# Fitting a nanobody to a Clostridium nitroreductase

Let's begin with a tyrosine. It sits on a helix of our target, a nitroreductase from Clostridium, and several side chains from our starting nanobody's CDR3 loop gather around its ring. Every structure and binding effect we discuss is computed, not measured.

Here is the target, possibly one domain of the protein: MAKEEYKRMKDKVEVVLKNYPYYLIALENPEKIEDDYKRIVNAINYVYERLDTTSKRIVDMLYYRDDWEARDIQKELMIDKNKFYDKKKKALDKFIIVLDNIC

And here is the starting binder: DVQLVESGGGLVNPGGSLRLSCAASGRTSSIYYMGWFRQAPGKEREFVVAIGSGGVTFDAVSLEGRFTISRDNAKNTVYLQINSLRPEDTAVYYCASIVRPRGGFLLRADYYDYWGQGTLVTVSS

Here is the predicted structure of the unmutated complex.
């Protein structure tokens, strides 16, 4: 995948991950349930279920904790910068693969 | 506050079926999602299935669709139908509820605000 295309896909996936709770809220309206939102939530759940414990915590802290910066997460999880970004990249790559055909 | 009470656990044969119940009381109108988790001996608590107040359902893909959640609003009760039971389904099954939308993944146990005491399902081996 070209560097520019990868960056675009990564940025899109990060937006989708941040919007996960809003998709759940939207799906609570039975008159306006959109199949795309249910498919997106299912795809995110599928990847999340298969992440290791550390990667789950990284994703949780990055996208659902407004006050957590990367350095704070590294300190909390007792991992160095290289391990943090390696796990983040591997997790995002899995989300990119699964979400590519939906979004 | 919301109180949750599970029932319906027991000993079953492989290949059988079982229906668990979770009766909710208290501030039930505030319930956003209700779900089922399970915890096998020596393992972490894992997500099984959830249902939103609007009726949408989500299940763990690894469980291959053998677990179905349904709701009876008149009784403030959700049900977990477990089909094609296997020995690896032996676990304590917990009902849980989320009462406020917030950031978090539906599969995370710490996203849920209220929990029942659990009901034991044993599948003979």
């Amino acid at each position: 995948m070209a560097k520019e295309e990868y960056k675009r896909m990564k940025d899109k996936v990060e937006v989708v991950l941040k919007n996960y709770p809003y998709y759940l809220i939207a799906l609570e309206n039975p008159e306006k349930i959109e199949d795309d939102y249910k498919r997106i939530v299912n795809a995110i759940n599928y990847v999340y279920e298969r992440l290791d414990t550390t990667s789950k915590r990284i994703v949780d802290m990055l996208y659902y904790r407004d006050d957590w910066e990367a350095r704070d997460i590294q300190k909390e999880l007792m991992i160095d910068k290289n391990k943090f970004y390696d796990k983040k990249k591997k997790a995002l790559d899995k989300f990119i693969i699964v979400l590519d055909n939906i979004c | 506050d919301v109180q949750l009470v599970e029932s319906g656990g027991g000993l079953v044969n492989p290949g059988g079926s079982l229906r668990l119940s979770c009766a909710a009381s208290g501030r039930t109108s505030s319930i956003y999602y209700m779900g089922w988790f399970r915890q096998a001996p020596g393992k972490e608590r894992e997500f099984v299935v959830a249902i939103g107040s609007g009726g949408v359902t989500f299940d763990a893909v690894s469980l291959e669709g053998r677990f179905t959640i349904s709701r009876d609003n008149a009784k403030n009760t959700v049900y977990l139908q477990i089909n094609s039971l296997r020995p690896e389904d032996t676990a304590v099954y917990y009902c849980a509820s989320i009462v406020r939308p917030r950031g978090g993944f539906l599969l995370r146990a710490d996203y849920y605000d209220y929990w029942g005491q659990g009901t034991l399902v044993t599948v003979s081996s």

Numbering runs sequentially along each chain, without an antibody scheme. Our tyrosine is the target's Y48, which shares CDR3 with nearby Y20, D60 and Y64. CDR1 and CDR2 meet the target around L24, E28 and K38, while the binder's framework reaches E49. Each round edits the parent sequence, meaning the best design so far.

## Round 1: G103→M/F105→A

The G103→M/F105→A mutant should, by prediction, bind less avidly than the parent sequence. In CDR3, F105 lies against the target's Y20, I44, Y48, V59, D60 and Y64; alanine reaches only Y64. Methionine finds the target's P21 and Y22, but binder R108 lets go of Y48. The new contacts may not repay the missing ring, though we can't separate the edits.

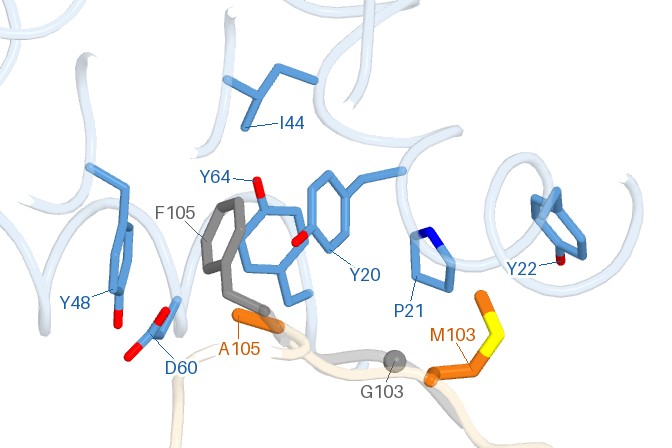
G103→M/F105→A near the target's Y20, P21, Y48 and Y64, with old side chains gray, new ones orange and target residues blue. Only one of the repeated predictions is pictured each time, with dashes for its possible hydrogen bonds; the text follows the consensus of the predictions, so the two can differ.

## Round 2: L107→H

L107→H on the target: probable impairment, and a large one. Histidine touches the same target residues as this CDR3 leucine, N45, Y48 and E49, but neighboring R108 loses its hold on Y48. A flat, polar ring is plausibly a poor substitute for leucine's branched hydrocarbon.

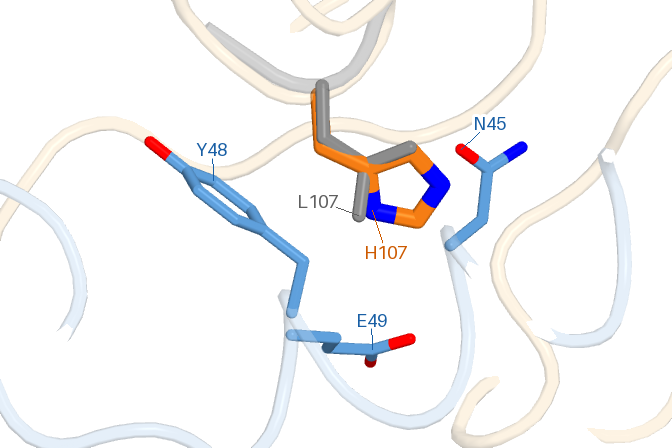
L107→H beside the target's N45, Y48 and E49.

## Round 3: F58→Y

Predicted affinity following F58→Y turns out lower. This CDR2 phenylalanine rests against the target's L27, K38, V41 and N42. Tyrosine hydrogen-bonds to E28 and meets L24, but leaves L27 and N42, while binder Y32 and Y33 lose packing. Satisfying the hydroxyl seems to pull the ring out of its seat.

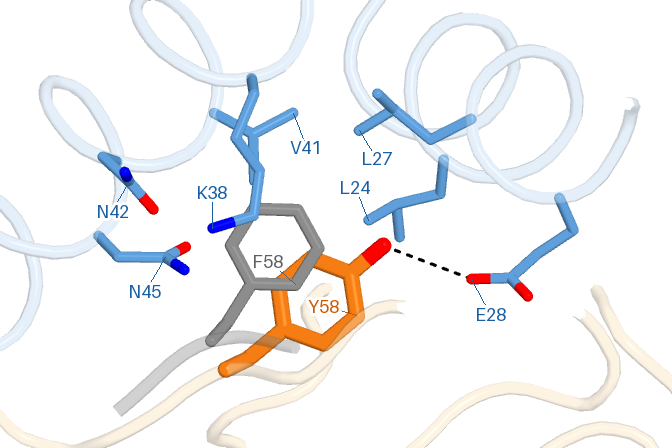
F58→Y among the target's L27, E28, K38, V41 and N42.

## Round 4: F105→L/L107→F

With F105→L/L107→F, the binder is expected to bind much more loosely. L105 keeps the target's Y20, Y48 and Y64 but gives up I44, V59 and D60, and F107 loses E49. A new salt bridge from binder D110 to target R65 doesn't rescue it. Either edit could be responsible, but notice that both rings tried at 107 accompany large losses.

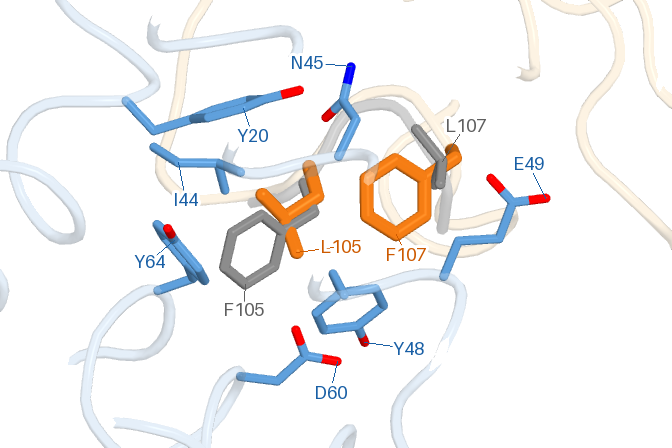
F105→L/L107→F with the target's Y20, N45, Y48, E49 and Y64.

## Round 5: L106→Y/R108→P

The L106→Y/R108→P mutant should bind far less avidly, and the prediction can't place it reliably. In the parent, L106 touches the target's L24 and hydrogen-bonds to Y20 through its backbone, while R108 forms a salt bridge with D60. Proline removes that charge and constrains CDR3, and tyrosine adds bulk, but these are only possible explanations.

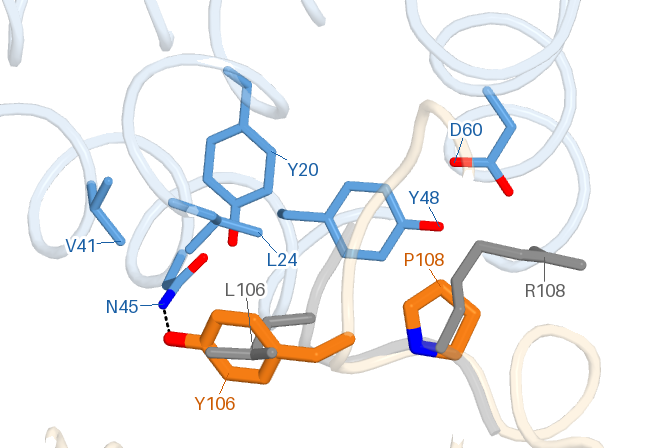
L106→Y/R108→P near the target's Y20, L24, Y48 and D60.

## Round 6: Y32→I/F58→E

Y32→I/F58→E on the target: probable severe impairment, again with no trustworthy binding geometry. We lose the CDR1 ring that meets the target's I25 and E28, and put a charge where F58 meets L27 and V41. Burying a carboxylate there would be costly, but we can't assign the blame.

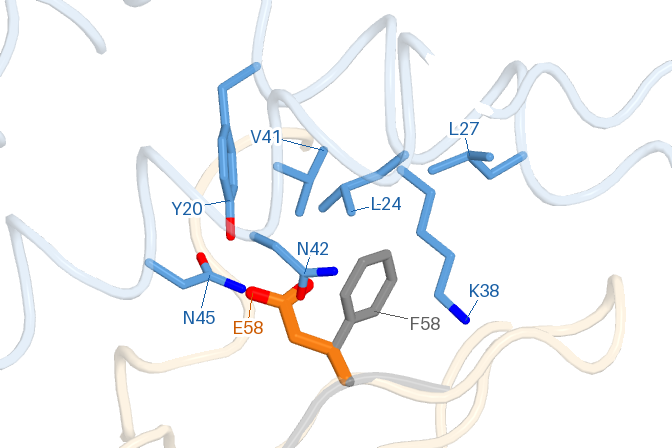
F58→E near the target's L27, K38, V41 and N42, with the variant laid onto the earlier design's pose.

## Round 7: R108→N

Computed affinity following R108→N turns out higher, and this becomes our parent sequence. Arginine offers the target's D60 a salt bridge and leans on Y48; asparagine simply hydrogen-bonds to D60. Why would less contact help? Perhaps a short, neutral side chain costs less to immobilize and avoids repulsion from the target's nearby R65. The contacts alone don't settle it.

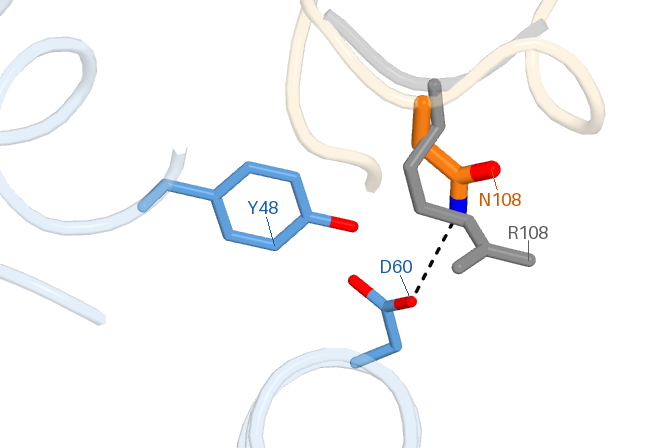
R108→N beside the target's Y48 and D60.

## Round 8: S53→G

With S53→G, the binder is predicted to bind about as before, so we keep serine. This CDR2 residue hydrogen-bonds to the target's E28 through both side chain and backbone, whereas glycine only grazes it. Exposed hydrogen bonds compete with water, which may be why these seem dispensable.

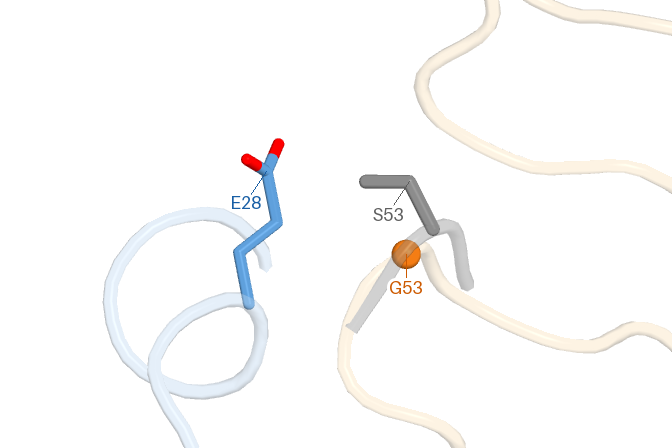
S53→G next to the target's E28.

## Round 9: Y32→S/F105→I

The Y32→S/F105→I mutant is expected to bind more avidly, and we carry both edits forward. S32 trades tyrosine's contacts with the target's I25 and E28 for a hydrogen bond to E28. Binder Y33 now engages L24, and G54 bonds to E28 backbone to backbone. I105 covers less than phenylalanine but keeps the target's Y20, Y48 and Y64. Smaller residues may let the loops settle better; neither edit earns the credit alone.

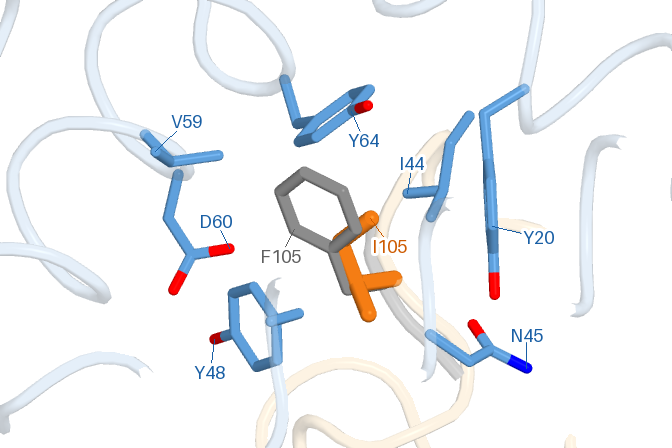
F105→I among the target's Y20, I44, Y48 and Y64.

## Round 10: S53→I/F58→L

S53→I/F58→L on the target: probable impairment, by a wide margin. Isoleucine puts hydrocarbon against the target's charged E28 where serine offered a hydrogen bond, and binder S32 loses its bond there too. L58 keeps the target's K38 and V41 but no longer reaches L27 or N42. Both changes could contribute.

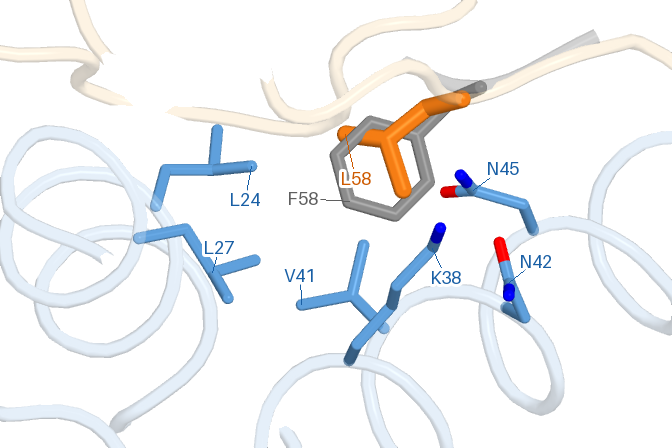
F58→L with the target's L27, K38, V41 and N42.

## Round 11: L106→K

Modelled affinity following L106→K turns out much lower. Lysine still touches the target's L24, but the backbone hydrogen bond to Y20 disappears. Over in CDR1, Y33 loses L24 and S32 loses E28. A charge beside this hydrophobic spot apparently disturbs more than its own loop.

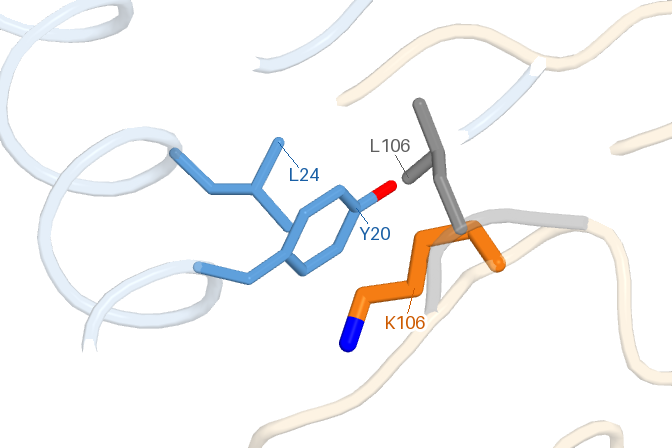
L106→K beside the target's Y20 and L24.

## Round 12: S53→A/F58→V

With S53→A/F58→V, the binder is expected to bind far more loosely. Alanine can't make serine's hydrogen bond to the target's E28, and valine abandons L27, K38 and V41, merely brushing N42 and N45. Since glycine at 53 was tolerated in an earlier parent, the missing ring is the likelier cause.

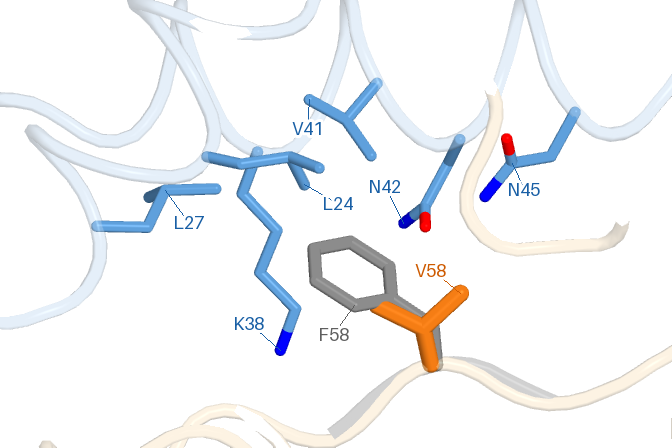
F58→V near the target's L27, K38, V41, N42 and N45.

## Round 13: I105→Y

The I105→Y mutant should, by prediction, bind less avidly than its parent. Tyrosine keeps the target's Y20, Y48 and Y64 and adds I44. Across the interface, though, binder Y33 and G54 lose contacts with E28, and V56 moves from L27 to P30. Extra bulk in CDR3 may tilt the whole nanobody.

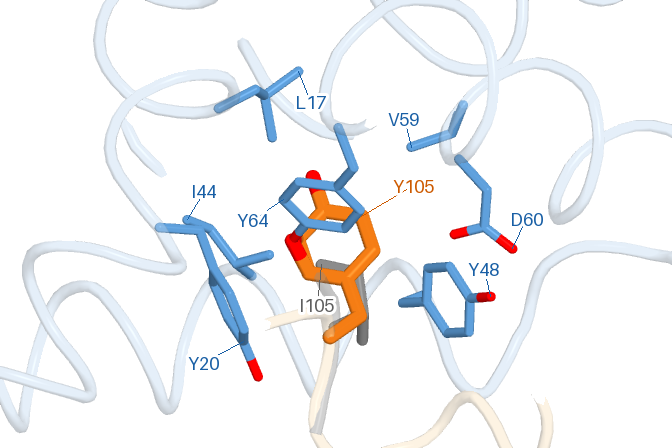
I105→Y among the target's Y20, I44, Y48 and Y64.

## Round 14: G54→S

G54→S on the target: probable wash, so glycine stays. Its backbone bond to the target's E28 gives way to a serine hydrogen bond to the L27 backbone, with packing against E28, P30 and I33. Binder S32 loses its bond to E28, and the gains and losses seem to cancel.

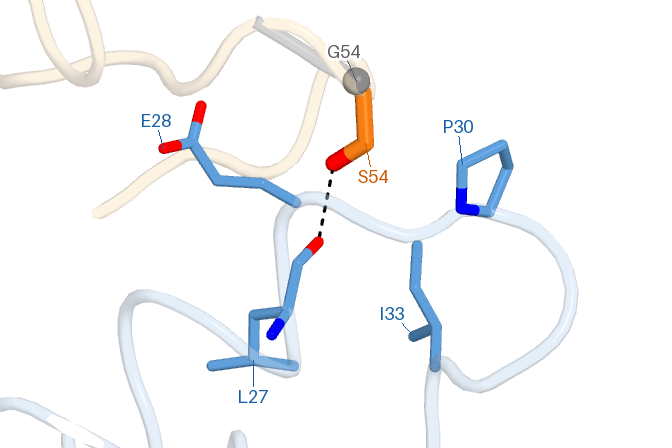
G54→S near the target's L27, E28, P30 and I33.

## Round 15: I105→L/N108→R

Predicted affinity following I105→L/N108→R turns out essentially unchanged, and the parent stands. Leucine holds the same target tyrosines and adds D60. Arginine, replacing an asparagine now bonded to Y48 and D60, restores the salt bridge but sits near the target's positive R65. Binder Y111 also gains bonds to D60 and Y64. So arginine is acceptable in this setting, and leucine at 105 looks a less likely culprit for round 4.

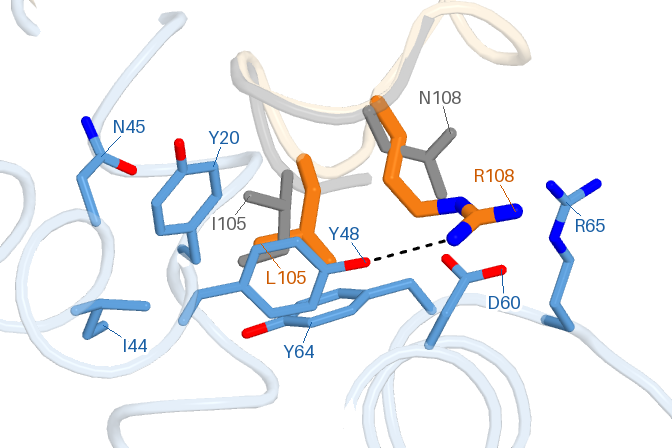
I105→L/N108→R with the target's Y20, Y48, D60, Y64 and R65.

## Round 16: L106→R

With L106→R, the binder is modelled as binding much more loosely. Unlike lysine, arginine preserves the backbone bond to the target's Y20, as well as touching L24. Yet Y33 again loses L24, and S32 loses E28. The shared problem is therefore more likely a long, charged side chain disturbing the packing around L24.

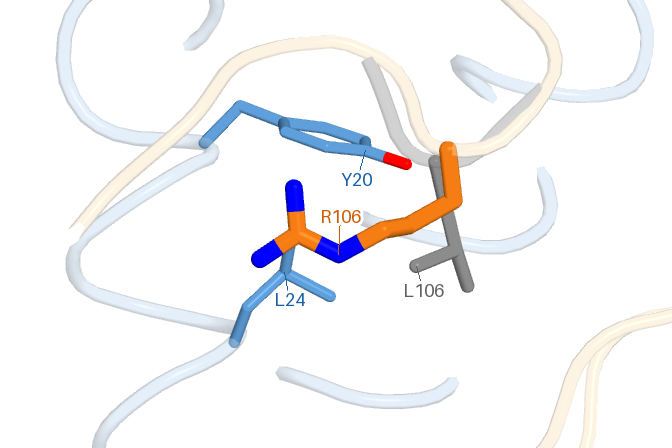
L106→R beside the target's Y20 and L24.

## Round 17: Y33→A

The Y33→A mutant is expected to bind less avidly. This CDR1 tyrosine lies against the target's L24 and E28 and hydrogen-bonds to the L24 backbone; alanine makes no lasting contact. Binder S32 and G54 also lose their bonds to E28, and F58 loses K38, suggesting that the ring braces its neighbors.

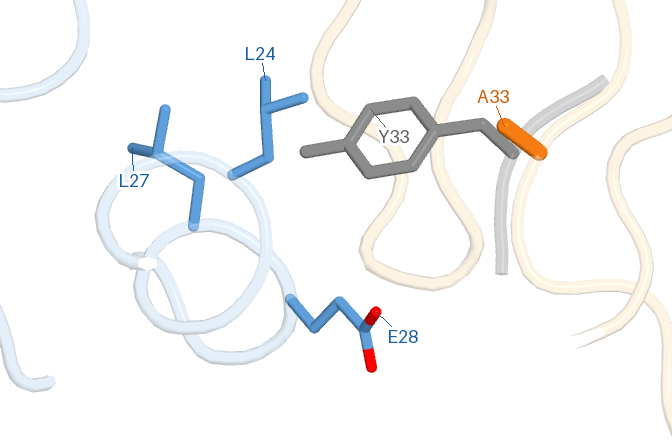
Y33→A near the target's L24, L27 and E28.

## Round 18: Y111→W

Y111→W on the target: probable wash, and we retain tyrosine. At the edge of the CDR3 contact, it only skims the target's D60, Y64 and R65. Tryptophan rests more fully against Y64 and R65, but covering this presumably exposed rim seems to buy little.

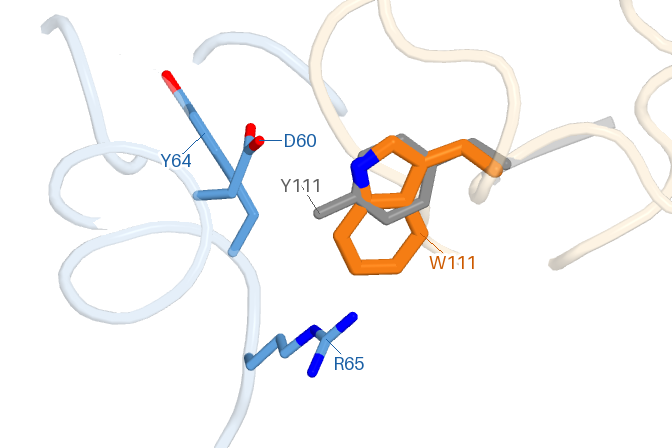
Y111→W beside the target's D60, Y64 and R65.

## Round 19: T57→D

Computed affinity following T57→D turns out about the same, leaving the parent in place. You might expect a CDR2 aspartate to pair with the target's K38, but like threonine it hardly reaches it, and no salt bridge forms. Binder G54 and V56 lose contacts with E28 and L27 at no evident cost.

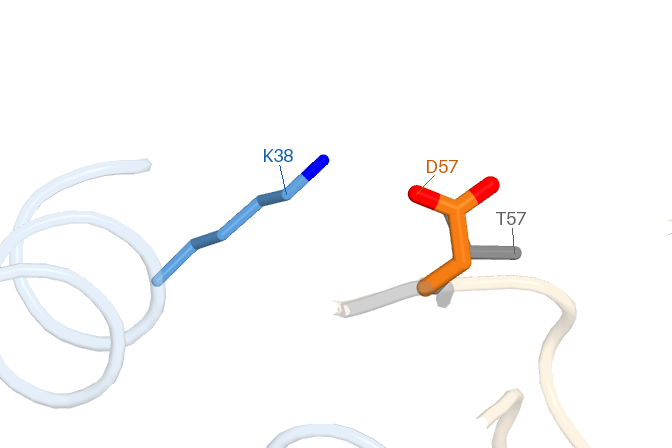
T57→D near the target's K38.

## What this target wants

Our best design comes from round 9 and carries Y32→S/F105→I/R108→N. Its modelled interface is confident, and it is predicted to bind far better than the start.

Here is its sequence: DVQLVESGGGLVNPGGSLRLSCAASGRTSSISYMGWFRQAPGKEREFVVAIGSGGVTFDAVSLEGRFTISRDNAKNTVYLQINSLRPEDTAVYYCASIVRPRGGILLNADYYDYWGQGTLVTVSS

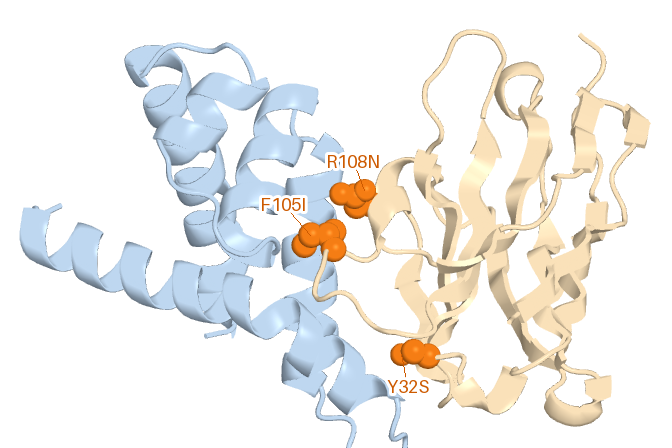
The final complex, with the target pale blue, the binder pale orange and side chains that differ from the start as orange spheres.

The predictions favor a hydrophobic core. Keep phenylalanine at binder position 58 against the target's L27, K38, V41 and N42, and tyrosine at 33 against L24. Keep leucine at 106 beside L24, and at 107 against N45, Y48 and E49. At 105, a medium aliphatic side chain suits the target's Y20, Y48 and Y64.

Around that core, they favor small polar residues: asparagine at 108 for the target's D60, though arginine can serve, and serine at 32 for E28, tested only alongside I105. Binder positions 53, 54, 57 and 111 tolerate the single edits tried. Framework residues V61 and S62 bond to the target's E49, but remain untested.

The predictions discourage positive charge at 106, rings at 107, tyrosine at 105, and shrinking or adding polarity to F58. Here, an extra contact often fails to help when the neighboring residues lose theirs.